The binder covers a patch on the SPOR domain of endolytic peptidoglycan transglycosylase RlpA from Pasteurella multocida. There, a helix bearing a lysine and an arginine lies beside a loop that runs into a largely hydrophobic strand.

Target sequence: EKYTTVYKIRILNLDSKKQAEKLISKLGREDIRADITVNQDKFDIYFGPFSDKSQVNDVKAQLRKLNYSKPLIVYT

The starting design, an 88-residue minibinder: SNEELKGLSEDELFDKKQEMIQEIGQQLANKLAKKMGIRVSQRDINKTINDFLAEGKFPKMSTKEIEKKLAKRLKKLVRRVKKKLLSQ

Computed backbone of the complex, before any changes:
Amino acid sequence: EKYTTVYKIRILNLDSKKQAEKLISKLGREDIRADITVNQDKFDIYFGPFSDKSQVNDVKAQLRKLNYSKPLIVYT
Amino acid sequence: SNEELKGLSEDELFDKKQEMIQEIGQQLANKLAKKMGIRVSQRDINKTINDFLAEGKFPKMSTKEIEKKLAKRLKKLVRRVKKKLLSQ
Repeated sequence: EKYTTVYKIRILNLDSKKQAEKLISKLGREDIRADITVNQDKFDIYFGPFSDKSQVNDVKAQLRKLNYSKPLIVYT
Repeated sequence: SNEELKGLSEDELFDKKQEMIQEIGQQLANKLAKKMGIRVSQRDINKTINDFLAEGKFPKMSTKEIEKKLAKRLKKLVRRVKKKLLSQ
């Protein structure tokens, strides 16, 4: 059985779509897909997919420089 | 280990704990599926662990509390999969 690990990065519980869009813009990574989802009046961002853990770590570090200290790795 | 966690930044502790949860969850899922004599998809296992992490409570939990809560969720998953297979 082959299972190829594909990662995303999830930012939880943003207060508005505008806040999520601002974070995506501040990250400035046009090479990275970002999807905004709504869950019970809160907004999450999913960055990815990534196939390389080093890309995940790089993006997590950039998010932390923007004061988002709790990005989750999502295994898909 | 507890000694590896000393001296880590809050960010490093968060990441390390998430990695530990992923590893523990996978090991528990494999053990439970084997005990019940069934296969459980990696997608279902990942979703269960991802949902646990997304609740955002894990940073304050002890390892023992994490293991207990993950086991409870994974037992529900495995039992649900077995029930579905038996009804086919």

The binder meets this surface with its first two helices and a loop. All structures and outcomes here are computed rather than measured, with each effect judged by comparing modelled interfaces. Every variant is built on and compared with the best design so far, called the parent.

The first variant is F14→Y/Q18→V, in the binder's first helix. F14 rests against target K70 and L72, while Q18 touches L72 and I73 and hydrogen-bonds to the I73 backbone. Predicted affinity decreases sharply. The binder cannot be placed with confidence, so there are no new contacts to read. Valine's side chain cannot hydrogen-bond, a plausible cost, but the two changes are not separated.

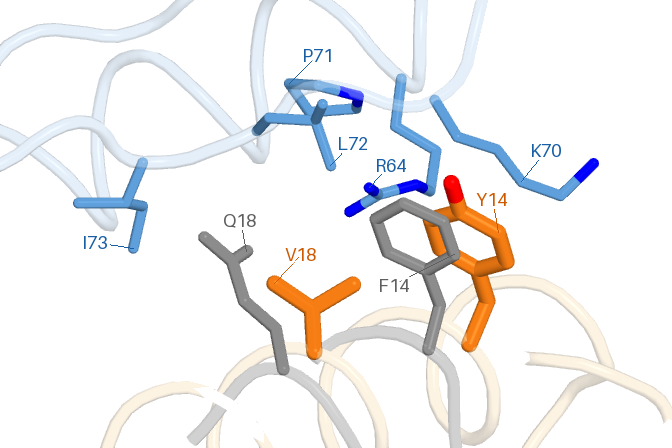
Binder F14→Y/Q18→V near target R64 and K70 to I73, with old side chains gray, new ones orange and target residues blue. Only one of the repeated predictions is pictured each time, with dashes for its possible hydrogen bonds; the description keeps to bonds found in a majority of the models.

F14→I/N46→M replaces the same ring over target K70 and L72, along with a second-helix asparagine that lies against target Y75. This variant is predicted to bind far worse. Again no reliable pose emerges. Isoleucine may be a poor substitute for a flat ring, though methionine could share the blame.

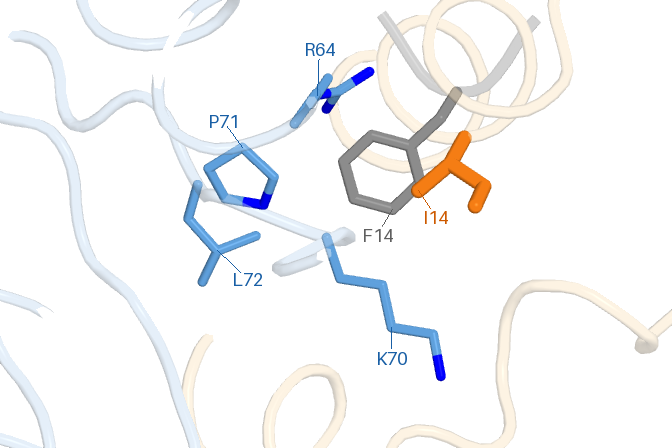
Binder F14→I beside target R64, K70, P71 and L72.

In D11→Y/Q42→M, the first-helix aspartate being replaced forms a salt bridge with target R64, while Q42, in the second helix, has no lasting contact. The pair is predicted to be deleterious. Y11 touches target R64 and S69, and M42 reaches target E1 and Y3, but binder N50 and A54 lose their packing against V74 and L12. The new contacts apparently do not repay those losses and the missing salt bridge.

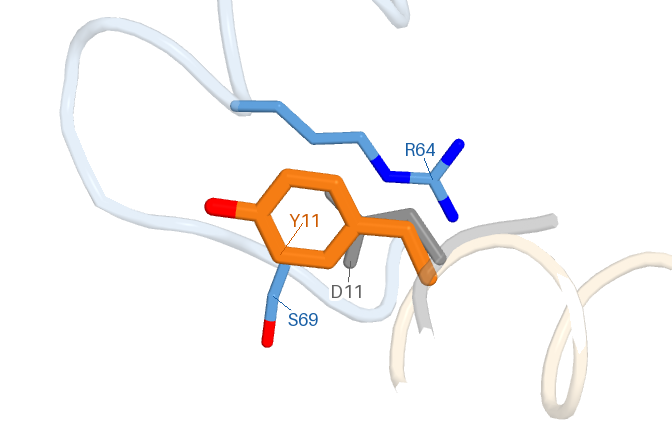
Binder D11→Y with target R64 and S69.

R39→N/A54→V alters a loop arginine with no stable partner on the target and a second-helix alanine that touches target L12. Binding is predicted to be much weaker. N39 remains unengaged, while V54 meets target R10 as well as L12. Valine may be too bulky here, but the contacts alone do not explain the drop.

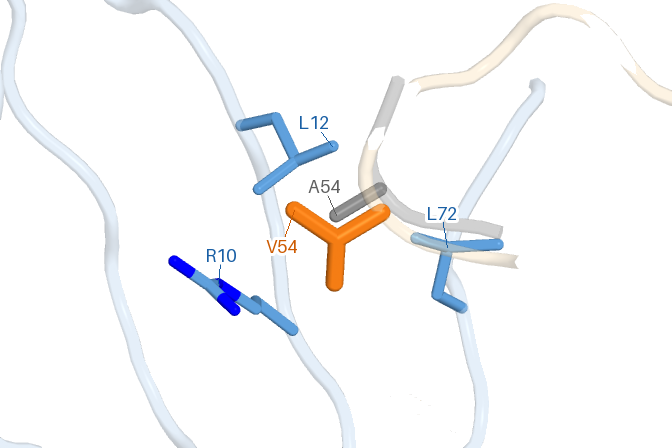
Binder A54→V among target R10, L12 and L72.

D15→E/N46→W lengthens the first-helix acid that pairs with target K60 and R64, and enlarges the residue against target Y75. Predicted affinity falls steeply. E15 keeps both salt bridges and W46 touches Y75 and T76, but binder N50 loses its contact with V74 and its hydrogen bond to the Y75 backbone. The large indole may displace its neighbor one helical turn away, although neither change is tested alone.

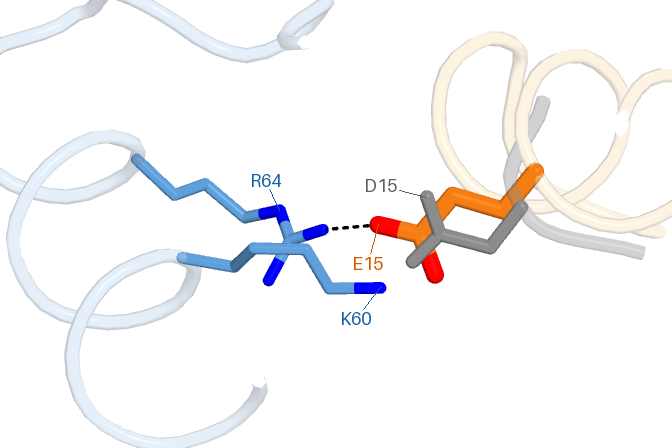
Binder D15→E facing target K60 and R64.

F14→W enlarges the ring that sits on target K70 and L72. The change is predicted to be neutral, and the parent stays. W14 keeps those contacts, adds target P71 and hydrogen-bonds to its backbone, while binder N46 and N50 lose packing against Y75 and V74. Gains on one helix seem to cancel losses on the other.

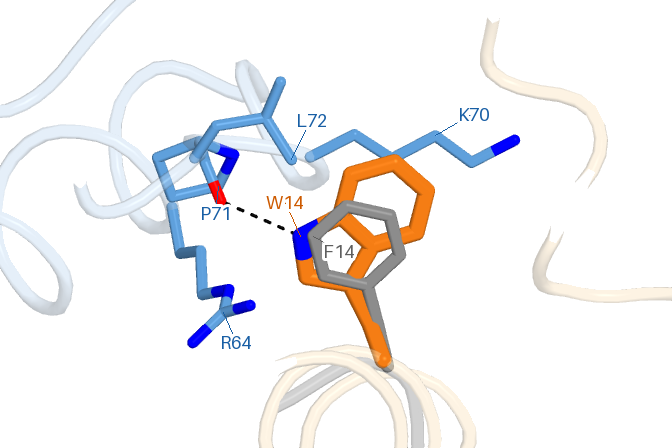
Binder F14→W beside target R64, K70, P71 and L72.

Q22→N/Q26→E changes two first-helix glutamines, of which only Q22 steadily touches the target, at Y75. Predicted affinity is about the same, and neither change is kept. N22 still reaches Y75, and E26 finds no partner. The hydrogen bond to the Y75 backbone passes from binder N50 to N46, suggesting a roughly even trade.

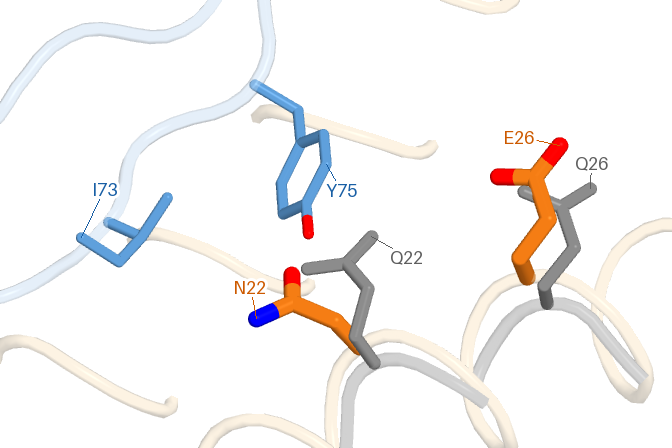
Binder Q22→N/Q26→E with target I73 and Y75.

A54→M puts a long side chain in place of the methyl group against target L12. The variant is predicted to bind much more weakly. M54 leaves L12 and lies against target R10 and V74. Taken with the valine variant, this suggests that the position suits a small residue, even when a larger one finds other things to touch.

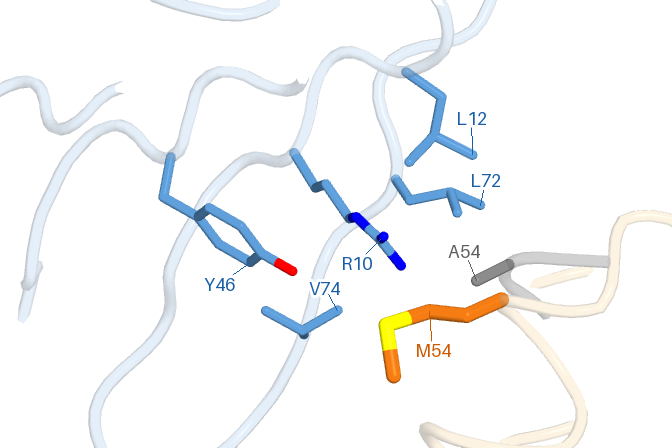
Binder A54→M among target R10, L12, Y46, L72 and V74.

M36→E places a charge at a first-helix position with no consistent target contact. Predicted binding is essentially unchanged, so the parent stands. E36 also stays off the target, which probably explains the tolerance.

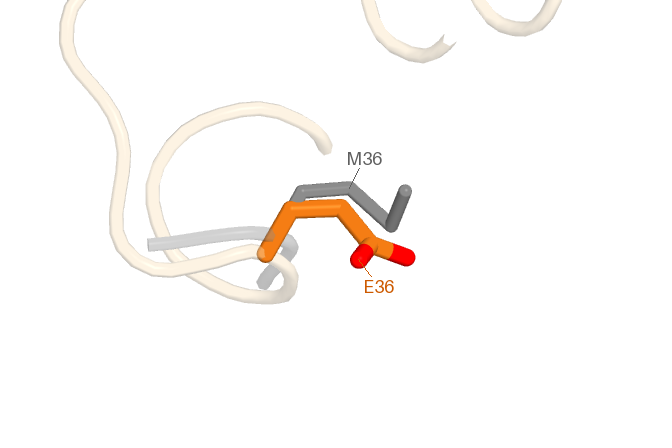
Binder M36→E, with no target residue near enough to draw.

D11→K reverses the charge of the residue paired with target R64. Predicted affinity decreases. K11 lies along target R64 and S69, but the salt bridge is gone, and setting like charges together with little added packing is the likely cost.

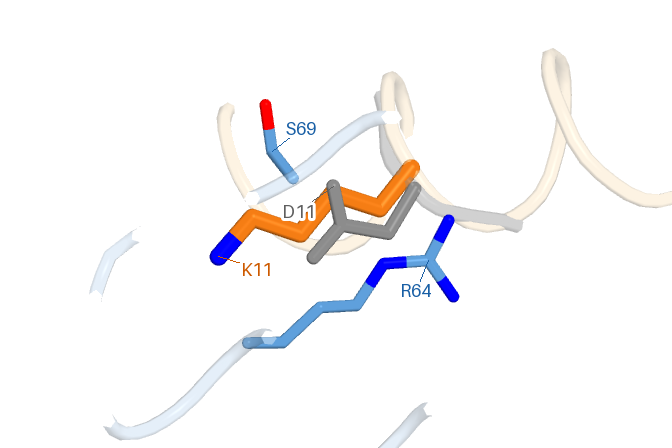
Binder D11→K with target R64 and S69.

D11→W exchanges that same partner of target R64 for a large aromatic residue. This variant is predicted to bind more tightly and becomes the parent. W11 spreads across target L63, R64, S69, K70 and P71. Binder E10 gains a salt bridge to K70 and Q18 a hydrogen bond to the P71 backbone, although D15 loses its bridge to R64. Broad packing where the target's helix meets its loop seems to outweigh the lost charge pairs, as the narrower contacts of tyrosine and lysine may not.

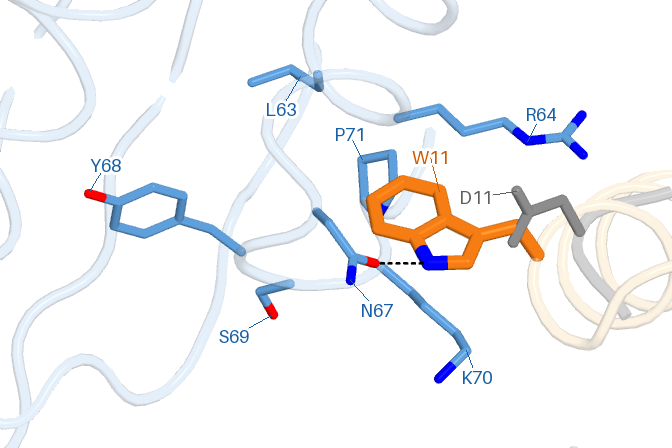
Binder D11→W against target L63, R64 and N67 to P71.

W11→D/Q22→H returns that broadly packed tryptophan to aspartate and replaces the glutamine on target Y75. The combination is predicted to be beneficial and is carried forward. D11 and D15 recover their salt bridges with target R64, while H22 keeps the Y75 contact and hydrogen-bonds to the target's I73 backbone. This new parent differs from the start only at position 22, so histidine accounts for the gain over the start, probably through that backbone bond.

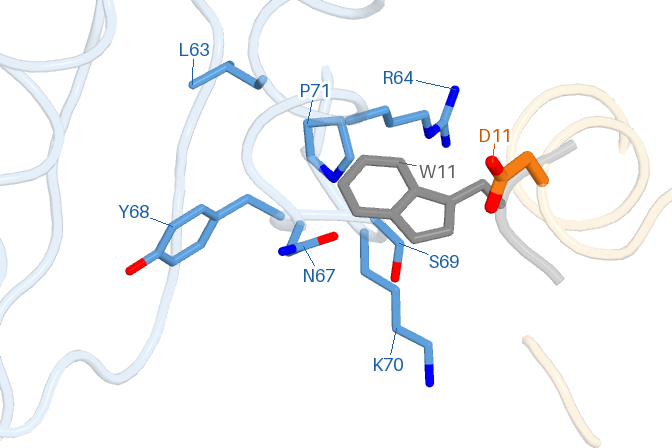
Binder W11→D against target L63, R64 and N67 to P71.

F14→L swaps the ring on target K70 and L72 for a branched hydrophobic side chain. A large decrease in affinity is predicted. L14 makes no sustained contact, binder Q18 stops packing against target I73, and H22 loses its backbone bond there. Hydrophobicity alone seems insufficient: the ring's reach may help seat the whole helix.

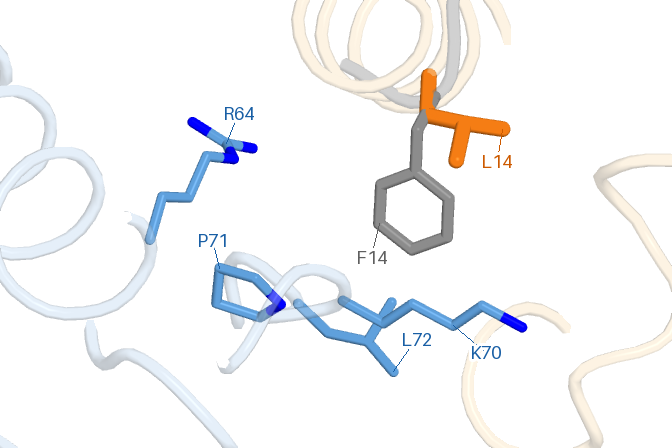
Binder F14→L beside target R64, K70, P71 and L72.

F14→W/H22→I changes the ring over target K70 and L72, together with the histidine that touches Y75 and bonds to I73. The result is predicted to bind far worse. W14 keeps its packing and bonds to the target's P71 backbone, while I22 touches Y75 but loses the bond to I73. Since tryptophan was neutral in an earlier parent, suspicion falls mainly on isoleucine.

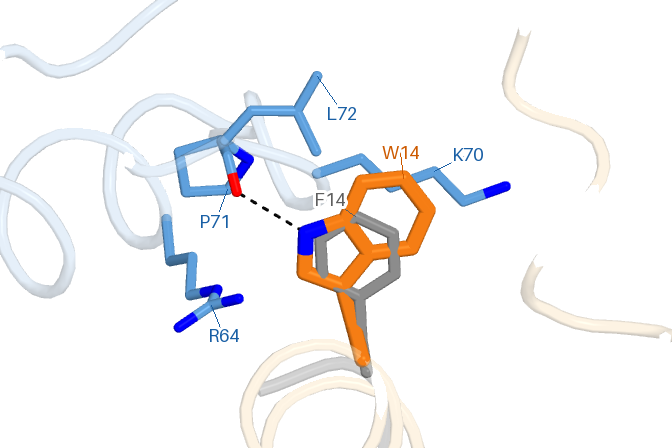
Binder F14→W near target R64, K70, P71 and L72.

D15→V/Q42→M removes the acid bridging target K60 and R64 and replaces Q42, which in this parent touches target Y3. The pair is predicted to be strongly deleterious. M42 holds on to Y3, but V15 only grazes K60. The lost salt bridges are the likeliest cause, though a contribution from methionine cannot be excluded.

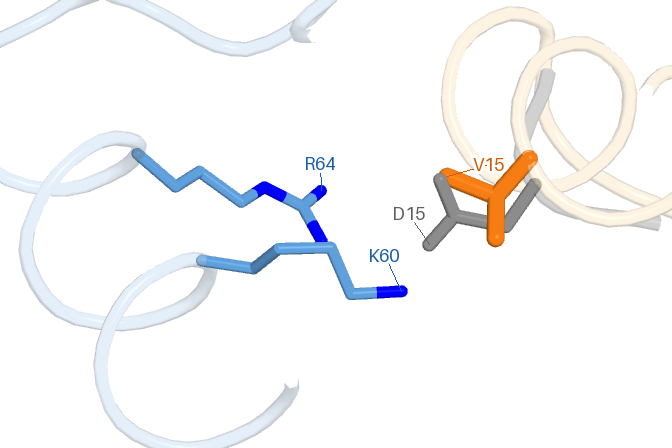
Binder D15→V facing target K60 and R64.

F14→Y/H22→R adds a hydroxyl to the ring on target K70 and L72 and replaces the histidine engaging I73 and Y75. Predicted affinity increases, and both changes are kept. Y14 gives up L72 but stays against K70 and hydrogen-bonds to its backbone, while R22 preserves both of histidine's interactions. The added backbone bond may help, but the credit cannot be divided. The result also suggests that valine at position 18 was the main problem in the first variant.

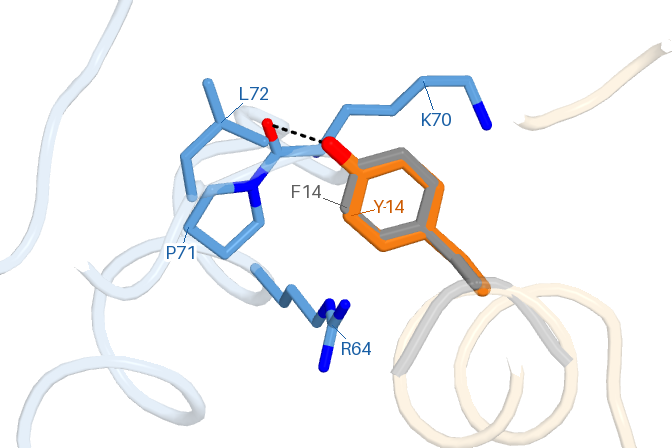
Binder F14→Y beside target R64, K70, P71 and L72.

This variant is the best overall. It differs from the start by F14→Y/Q22→R and is predicted to bind far better, with a confidently modelled interface.

Final sequence: SNEELKGLSEDELYDKKQEMIREIGQQLANKLAKKMGIRVSQRDINKTINDFLAEGKFPKMSTKEIEKKLAKRLKKLVRRVKKKLLSQ

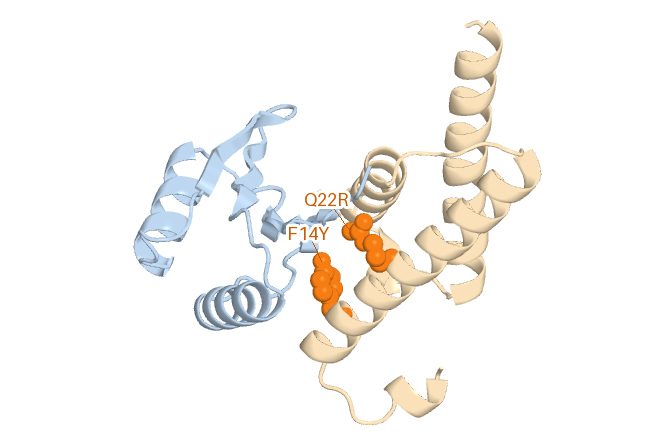
The final complex, with the target pale blue, the binder pale orange and the side chains that differ from the start as orange spheres.

The predictions favor a binder whose first helix hydrogen-bonds to the target backbone from K70 to I73. That means an aromatic residue at binder position 14, glutamine at 18, and histidine or arginine at 22, where the side chain also rests on target Y75. They favor an acid at 15 facing target K60 and R64, and at 11 either aspartate for a salt bridge or tryptophan for broad packing. Along the target's strand, the best design retains binder N46 and N50 against Y75 and V74, and the loop residue F58 against L72, with a small alanine at 54.

The clearest things to avoid, each predicted to weaken binding on its own, are leucine at 14, methionine at 54 and lysine at 11. Paired changes also argue, less directly, against aliphatic residues at 15, 18 and 22 and large hydrophobic ones at 46.